Student: A tryptophan near the C-terminus stands out in this site on large ribosomal subunit protein bL28 from Bacteroides fragilis. The target's sequence is: MSKICQITGKKAMIGNNVSHSKRRTKRTFDLNLFNKKFYYVEQDCWISLSLCAAGLRIINKKGLDAALNDAVAKGYCDWKTIKVVG

The starting antibody Fv is: VH: EVQLVESGGGLVKPGGSLRLSCAASGFTSNYGRSHWVRQTPEKRLEWVATISSSGRKKYFPDSVKGRFTISRDNAKNSLYLQMNSLRAEDTAVYYCARLNSSLPIALLQLMDVWGQGTTVTVSS VL: DIVMTQTPLSLSVTPGQPASISCKSSQRISLGRGYTYLNWYLQKPGQSPQLLIYYISDRASGVPDRFSGSGSGTDFTLKISRVEAEDVGVYYCMQESESSWTFGGGTKVEIK

How do they meet?

Tutor: Every structure and outcome here is a computed prediction, plausible but not checked by experiment. Numbering is sequential along each chain; HC and LC mark the antibody's heavy and light chains, and unmarked residues are the target's.

That tryptophan, Trp79, joins Tyr40, Gln43, Cys45, Ile82 and Val84 around HC Ile105 of CDR-H3. CDR-H2 gathers around Asp44, CDR-H1 covers the C-terminal tail, and the light chain reaches Trp79 and Lys80.

Student: What does HC Tyr31→Val + HC Arg33→Ser + LC Arg33→Gln do?

Tutor: It is predicted to be neutral, so the start remains the working design. HC Val31 keeps Gly86 but loses the tyrosine's contacts with Val84 and Val85. HC Ser33 drops a hydrogen bond to Gln43, and LC Gln33 gives up Tyr40, retaining only a backbone hydrogen bond with Trp79. New contacts elsewhere with Asp44 and Cys45 may compensate.

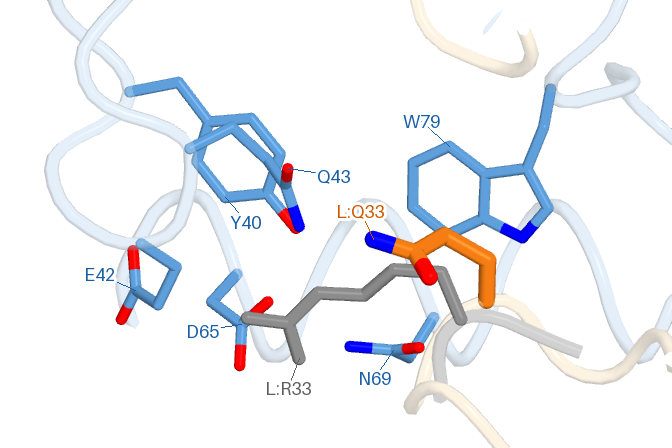
LC Arg33→Gln, with the old side chain gray, the new one orange, and target residues including Tyr40 and Trp79 blue. The close-ups each come from a single predicted structure, whose polar contacts are dashed; some don't hold up in repeat predictions, and the text doesn't count them.

Student: And HC Pro104→Leu + HC Leu108→Arg + LC Arg33→Glu?

Tutor: The modelled interaction gets weaker. HC Leu104 loses the proline's contact with Lys80, HC Arg108 trades Val84 packing for hydrogen bonds to Gln43, and LC Glu33 leaves Tyr40 and Trp79. Lost nonpolar contact is a plausible cause, though no swap is isolated.

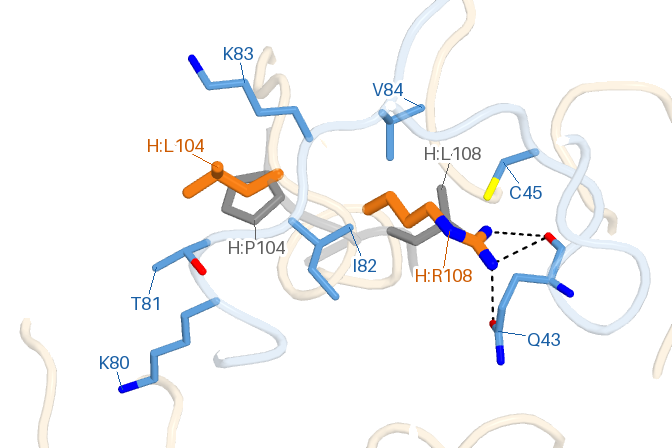
HC Pro104→Leu + HC Leu108→Arg beside Gln43, Lys80 and Val84.

Student: What about HC Leu103→Pro + LC Arg33→Phe?

Tutor: This is predicted to boost binding, and both swaps enter the working design. HC Leu103 only grazes Val84, whereas the proline rests against it and forms a backbone hydrogen bond. LC Phe33 exchanges the arginine's hydrogen bonds for packing against Gln43 as well as Trp79, a reasonable setting for an aromatic ring. Either swap could be responsible.

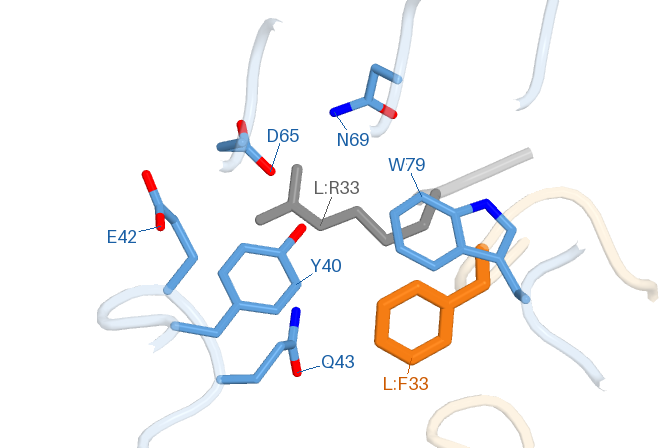
LC Arg33→Phe near Tyr40, Gln43 and Trp79.

Student: How does HC Ser52→Tyr + HC Ser53→Asn + HC Ser54→Arg fare?

Tutor: It is predicted to be harmless, but is not kept. Two serine hydrogen bonds to Asp44 give way to packing and bonds from the CDR-H2 backbone, while HC Asn53 reaches Cys45 and Gly86. HC Arg56 loses its salt bridge to Asp44, so gains and losses may cancel.

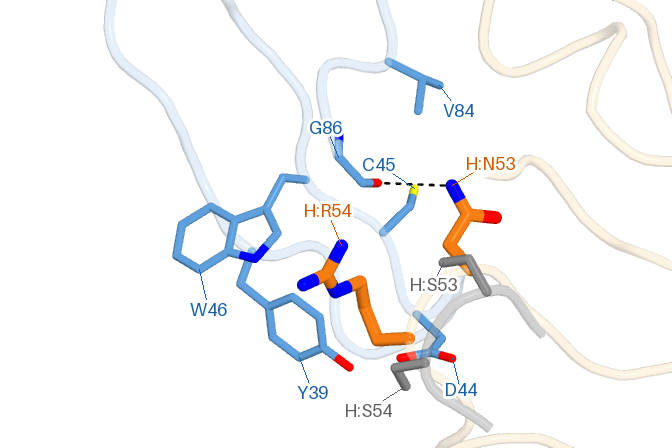
HC Ser53→Asn + HC Ser54→Arg with Asp44, Cys45 and Gly86.

Student: What happens with HC Arg33→Trp + LC Gly32→Tyr?

Tutor: Predicted binding hardly moves, and the working design stands. HC Trp33 lies against Gln43 and bonds to its backbone instead of its side chain. LC Tyr32 adds a hydrogen bond to Gln43 where glycine has no stable contact. Some packing elsewhere on Asp44, Trp79 and Val84 disappears, perhaps offsetting this.

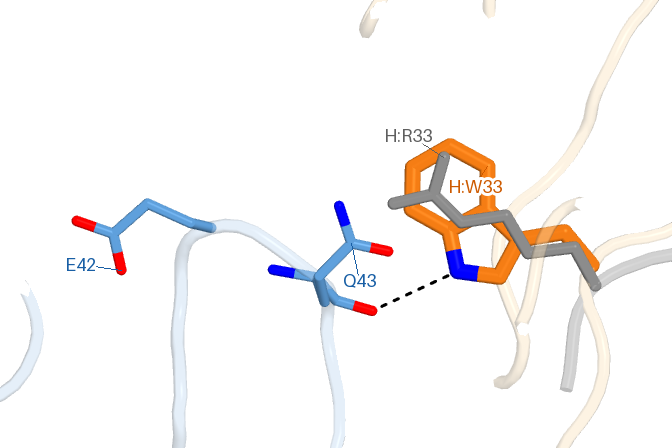
HC Arg33→Trp next to Glu42 and Gln43.

Student: And HC Arg56→His + HC Pro104→Met + HC Leu108→Ser?

Tutor: That mutant is predicted to be deleterious. HC His56 hydrogen-bonds to Asp44 but lacks the arginine's salt bridge and Tyr39 bond. HC Met104 extends to Thr81 and Lys83, while little HC Ser108 nearly lets go of Val84. Both mutants that replace HC Leu108 suggest its nonpolar bulk matters, although both also change HC Pro104.

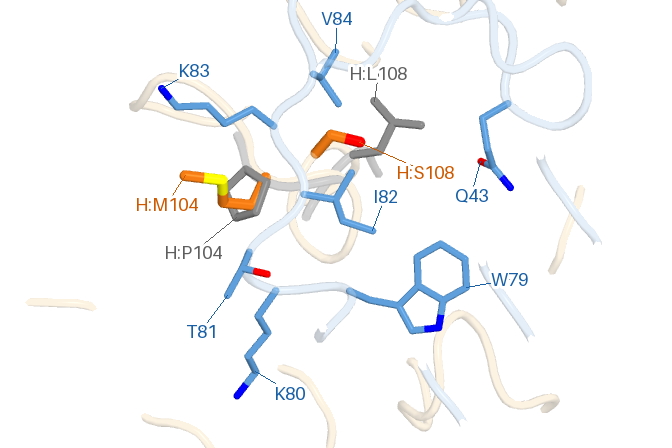
HC Pro104→Met + HC Leu108→Ser near Lys80, Lys83 and Val84.

Student: What comes of HC Arg56→Tyr + HC Lys57→Glu?

Tutor: The modelled interaction gets much weaker. HC Tyr56 merely brushes Asp44, with no salt bridge or Tyr39 bond, and HC Glu57 puts a negative charge beside Asp44 in place of a positive one. Repulsion probably contributes, since this stretch of the target is acidic. HC Arg33 also loses its bond to Gln43.

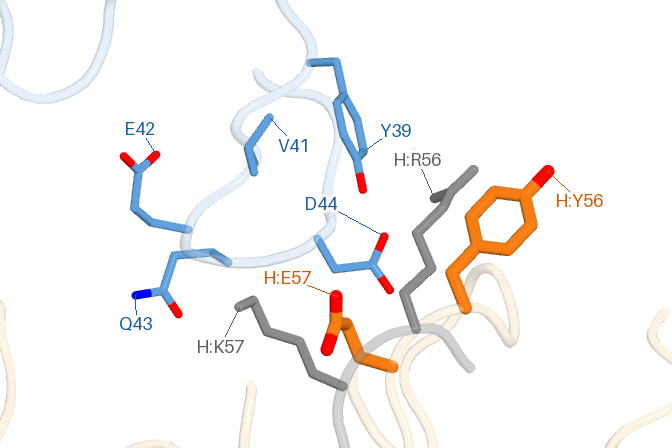
HC Arg56→Tyr + HC Lys57→Glu facing Tyr39, Glu42 and Asp44.

Student: What about HC Lys57→Ile + HC Pro103→Leu + LC Phe33→Arg?

Tutor: The combination is predicted to be neutral and is not adopted. HC Ile57 adds packing against Gln43. The other swaps restore starting residues, losing packing on Val84 and Gln43, and the isoleucine may make up for that. HC Leu103 keeps the backbone bond to Val84, so that bond doesn't require proline.

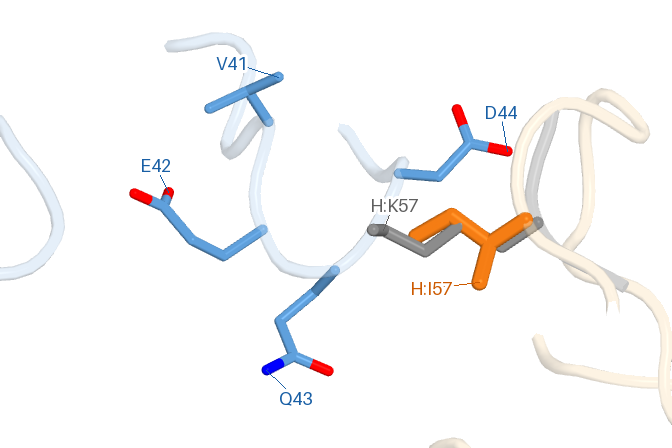
HC Lys57→Ile alongside Gln43 and Asp44.

Student: How about HC Arg33→Thr + HC Ser52→Thr + HC Ile105→Pro?

Tutor: It is predicted to be very harmful. No reliable bound arrangement emerges, so there are no new contacts to read. HC Arg33 and HC Ser52 normally bond to Gln43 and Asp44, but losing HC Ile105 is the likeliest cause. That isoleucine fills the pocket beside Trp79 and pairs with the Ile82 backbone, whereas proline reaches less far and has no backbone NH.

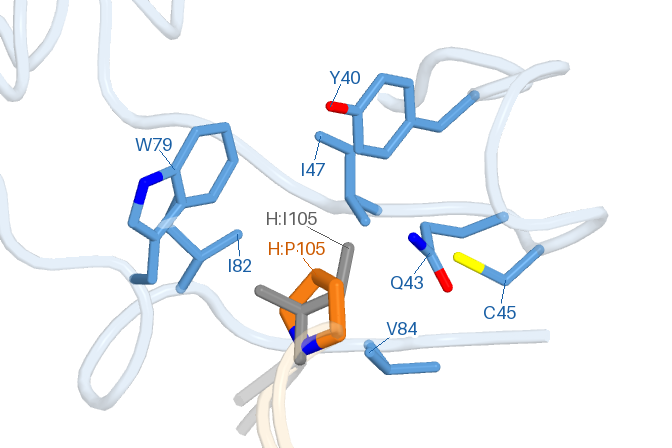
HC Ile105→Pro among Tyr40, Trp79, Ile82 and Val84.

Student: And HC Lys57→Leu + HC Pro104→Ser + LC Gly32→Tyr?

Tutor: These are predicted to be helpful together, and all three carry forward. HC Leu57 covers Gln43 as well as Asp44, HC Ser104 adds a hydrogen bond to the Lys80 backbone that proline cannot donate, and LC Tyr32 bonds to Gln43. This apparently outweighs losing the HC Arg56 salt bridge and some contact with Trp79. The same tyrosine appears in an earlier neutral mutant, so it may not suffice alone.

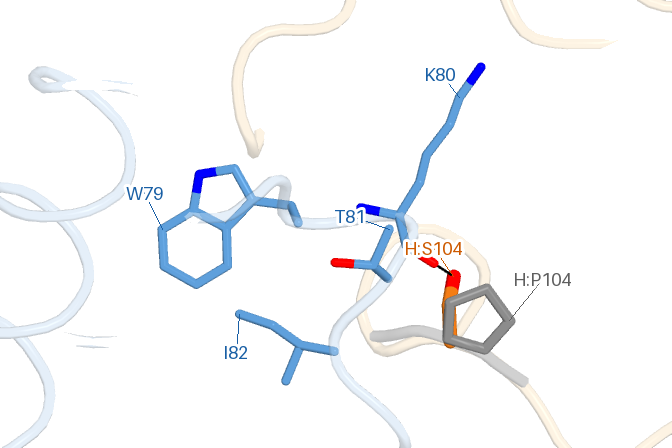
HC Pro104→Ser beside Lys80 and Thr81.

Student: What does HC Arg56→Trp + LC Tyr55→Gln do?

Tutor: The pair is predicted to be neutral, leaving the working design as it is. HC Trp56 gives up hydrogen bonds to Tyr39 and Val41, but leans on Asp44 and bonds to it through its own backbone. LC Gln55 replaces the tyrosine's packing against Lys80 with a hydrogen bond. These look like even trades.

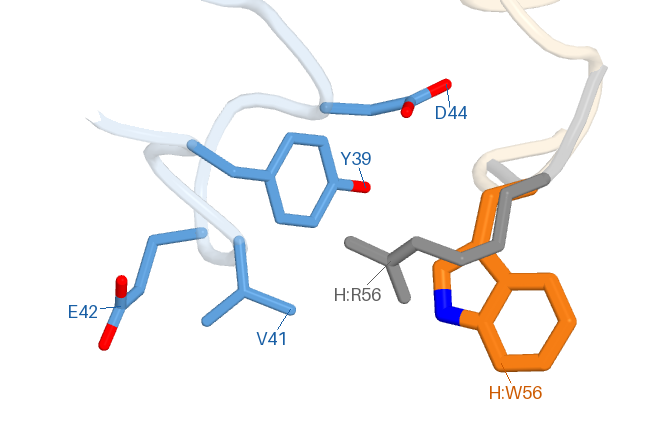
HC Arg56→Trp near Tyr39, Val41 and Asp44.

Student: And HC Arg56→His + HC Ile105→Met + LC Phe33→Tyr?

Tutor: This is predicted to diminish binding sharply. HC His56 trades Tyr39 and Val41 for Asp44, and HC Ser54 loses a bond to Asp44. Yet LC Tyr33 adds a bond to Gln43, and HC Met105 still occupies the pocket, touching Ile47 instead of Cys45. The contacts don't explain so large a drop. Flexible methionine may fit less well than branched isoleucine, though the histidine also appears in an earlier weakened mutant.

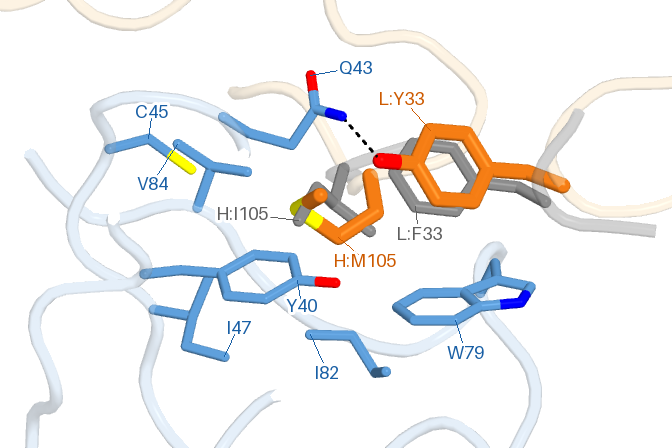
HC Ile105→Met + LC Phe33→Tyr with Gln43, Cys45, Ile47 and Trp79.

Student: What happens with HC Ser102→Pro + HC Pro103→Lys + HC Gln109→Arg?

Tutor: The modelled interaction gets stronger, and all three swaps join the working design. HC Arg109 hydrogen-bonds to Gln43, where the shorter glutamine makes no lasting contact. HC Lys103 loses the proline's packing on Val84 but keeps the backbone bond. HC Pro102 only skims Val84, though it might stiffen the loop. Their separate shares are unknown.

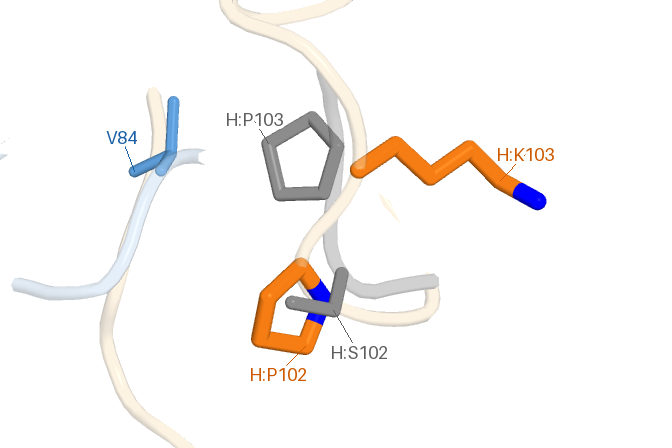
HC Ser102→Pro + HC Pro103→Lys next to Val84.

Student: What about HC Ser52→Gly + HC Ser54→Thr + HC Ala106→Leu?

Tutor: That is predicted to be harmful. HC Gly52 has no hydroxyl to bond with Asp44, although HC Thr54 preserves its own bonds there. HC Leu106 keeps Lys80 but loses the alanine's contact with Trp79, perhaps because it is too bulky to sit as closely. CDR-H2 gains backbone bonds to Asp44, but bonds elsewhere to Tyr39, Gln43 and Val85 disappear.

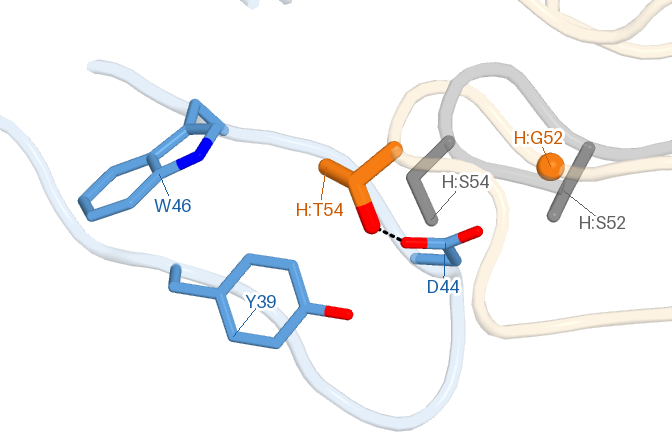
HC Ser52→Gly + HC Ser54→Thr around Asp44.

Student: How does HC Ser54→Tyr + HC Leu57→Ser + HC Lys103→Phe fare?

Tutor: It is predicted to diminish binding. HC Tyr54 reaches Trp46 and Gly86 but gives up a side-chain bond to Asp44. HC Ser57 loses the leucine's cover of Gln43 and Asp44, and HC Phe103 lacks the backbone bond to Val84. HC Arg33 also loses its bonds to Gln43, so several losses probably add up.

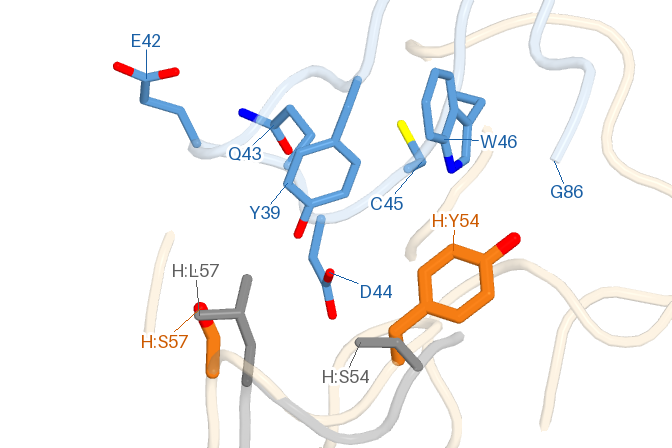
HC Ser54→Tyr + HC Leu57→Ser near Gln43, Asp44 and Trp46.

Student: Which design is best overall?

Tutor: The working design, which differs from the start by HC Lys57→Leu + HC Ser102→Pro + HC Leu103→Lys + HC Pro104→Ser + HC Gln109→Arg + LC Gly32→Tyr + LC Arg33→Phe. It is predicted to bind far better than the start, with moderate confidence in the interface. Its sequence is: VH: EVQLVESGGGLVKPGGSLRLSCAASGFTSNYGRSHWVRQTPEKRLEWVATISSSGRLKYFPDSVKGRFTISRDNAKNSLYLQMNSLRAEDTAVYYCARLNSPKSIALLRLMDVWGQGTTVTVSS VL: DIVMTQTPLSLSVTPGQPASISCKSSQRISLYFGYTYLNWYLQKPGQSPQLLIYYISDRASGVPDRFSGSGSGTDFTLKISRVEAEDVGVYYCMQESESSWTFGGGTKVEIK

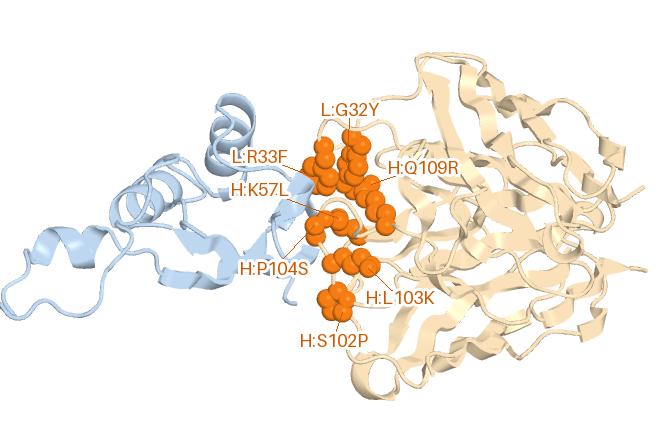
The whole final complex, with the target pale blue, the binder pale orange, and side chains that differ from the start as orange spheres.

Student: So what does this target want from a binder?

Tutor: The predictions favor a nonpolar core: HC Ile105 in the pocket beside Trp79, HC Leu108 against Val84, and small HC Ala106 and aromatic LC Phe33 on Trp79. Backbone bonds from HC Lys103 to Val84 and HC Ile105 to Ile82 appear to anchor the loop, with HC Ser104 bonding to the Lys80 backbone.

Around that core, they favor hydrogen-bond partners for Gln43, such as HC Arg33, HC Arg109 and LC Tyr32. Asp44 is suited by the hydroxyls of HC Ser52 and HC Ser54, with nonpolar HC Leu57 alongside, while a salt bridge to it seems dispensable.

They disfavor an acidic side chain beside Asp44, proline or methionine in place of HC Ile105, polar replacements for HC Leu108, and histidine or tyrosine in place of HC Arg56. Since every mutant combines swaps, each of these preferences is an inference.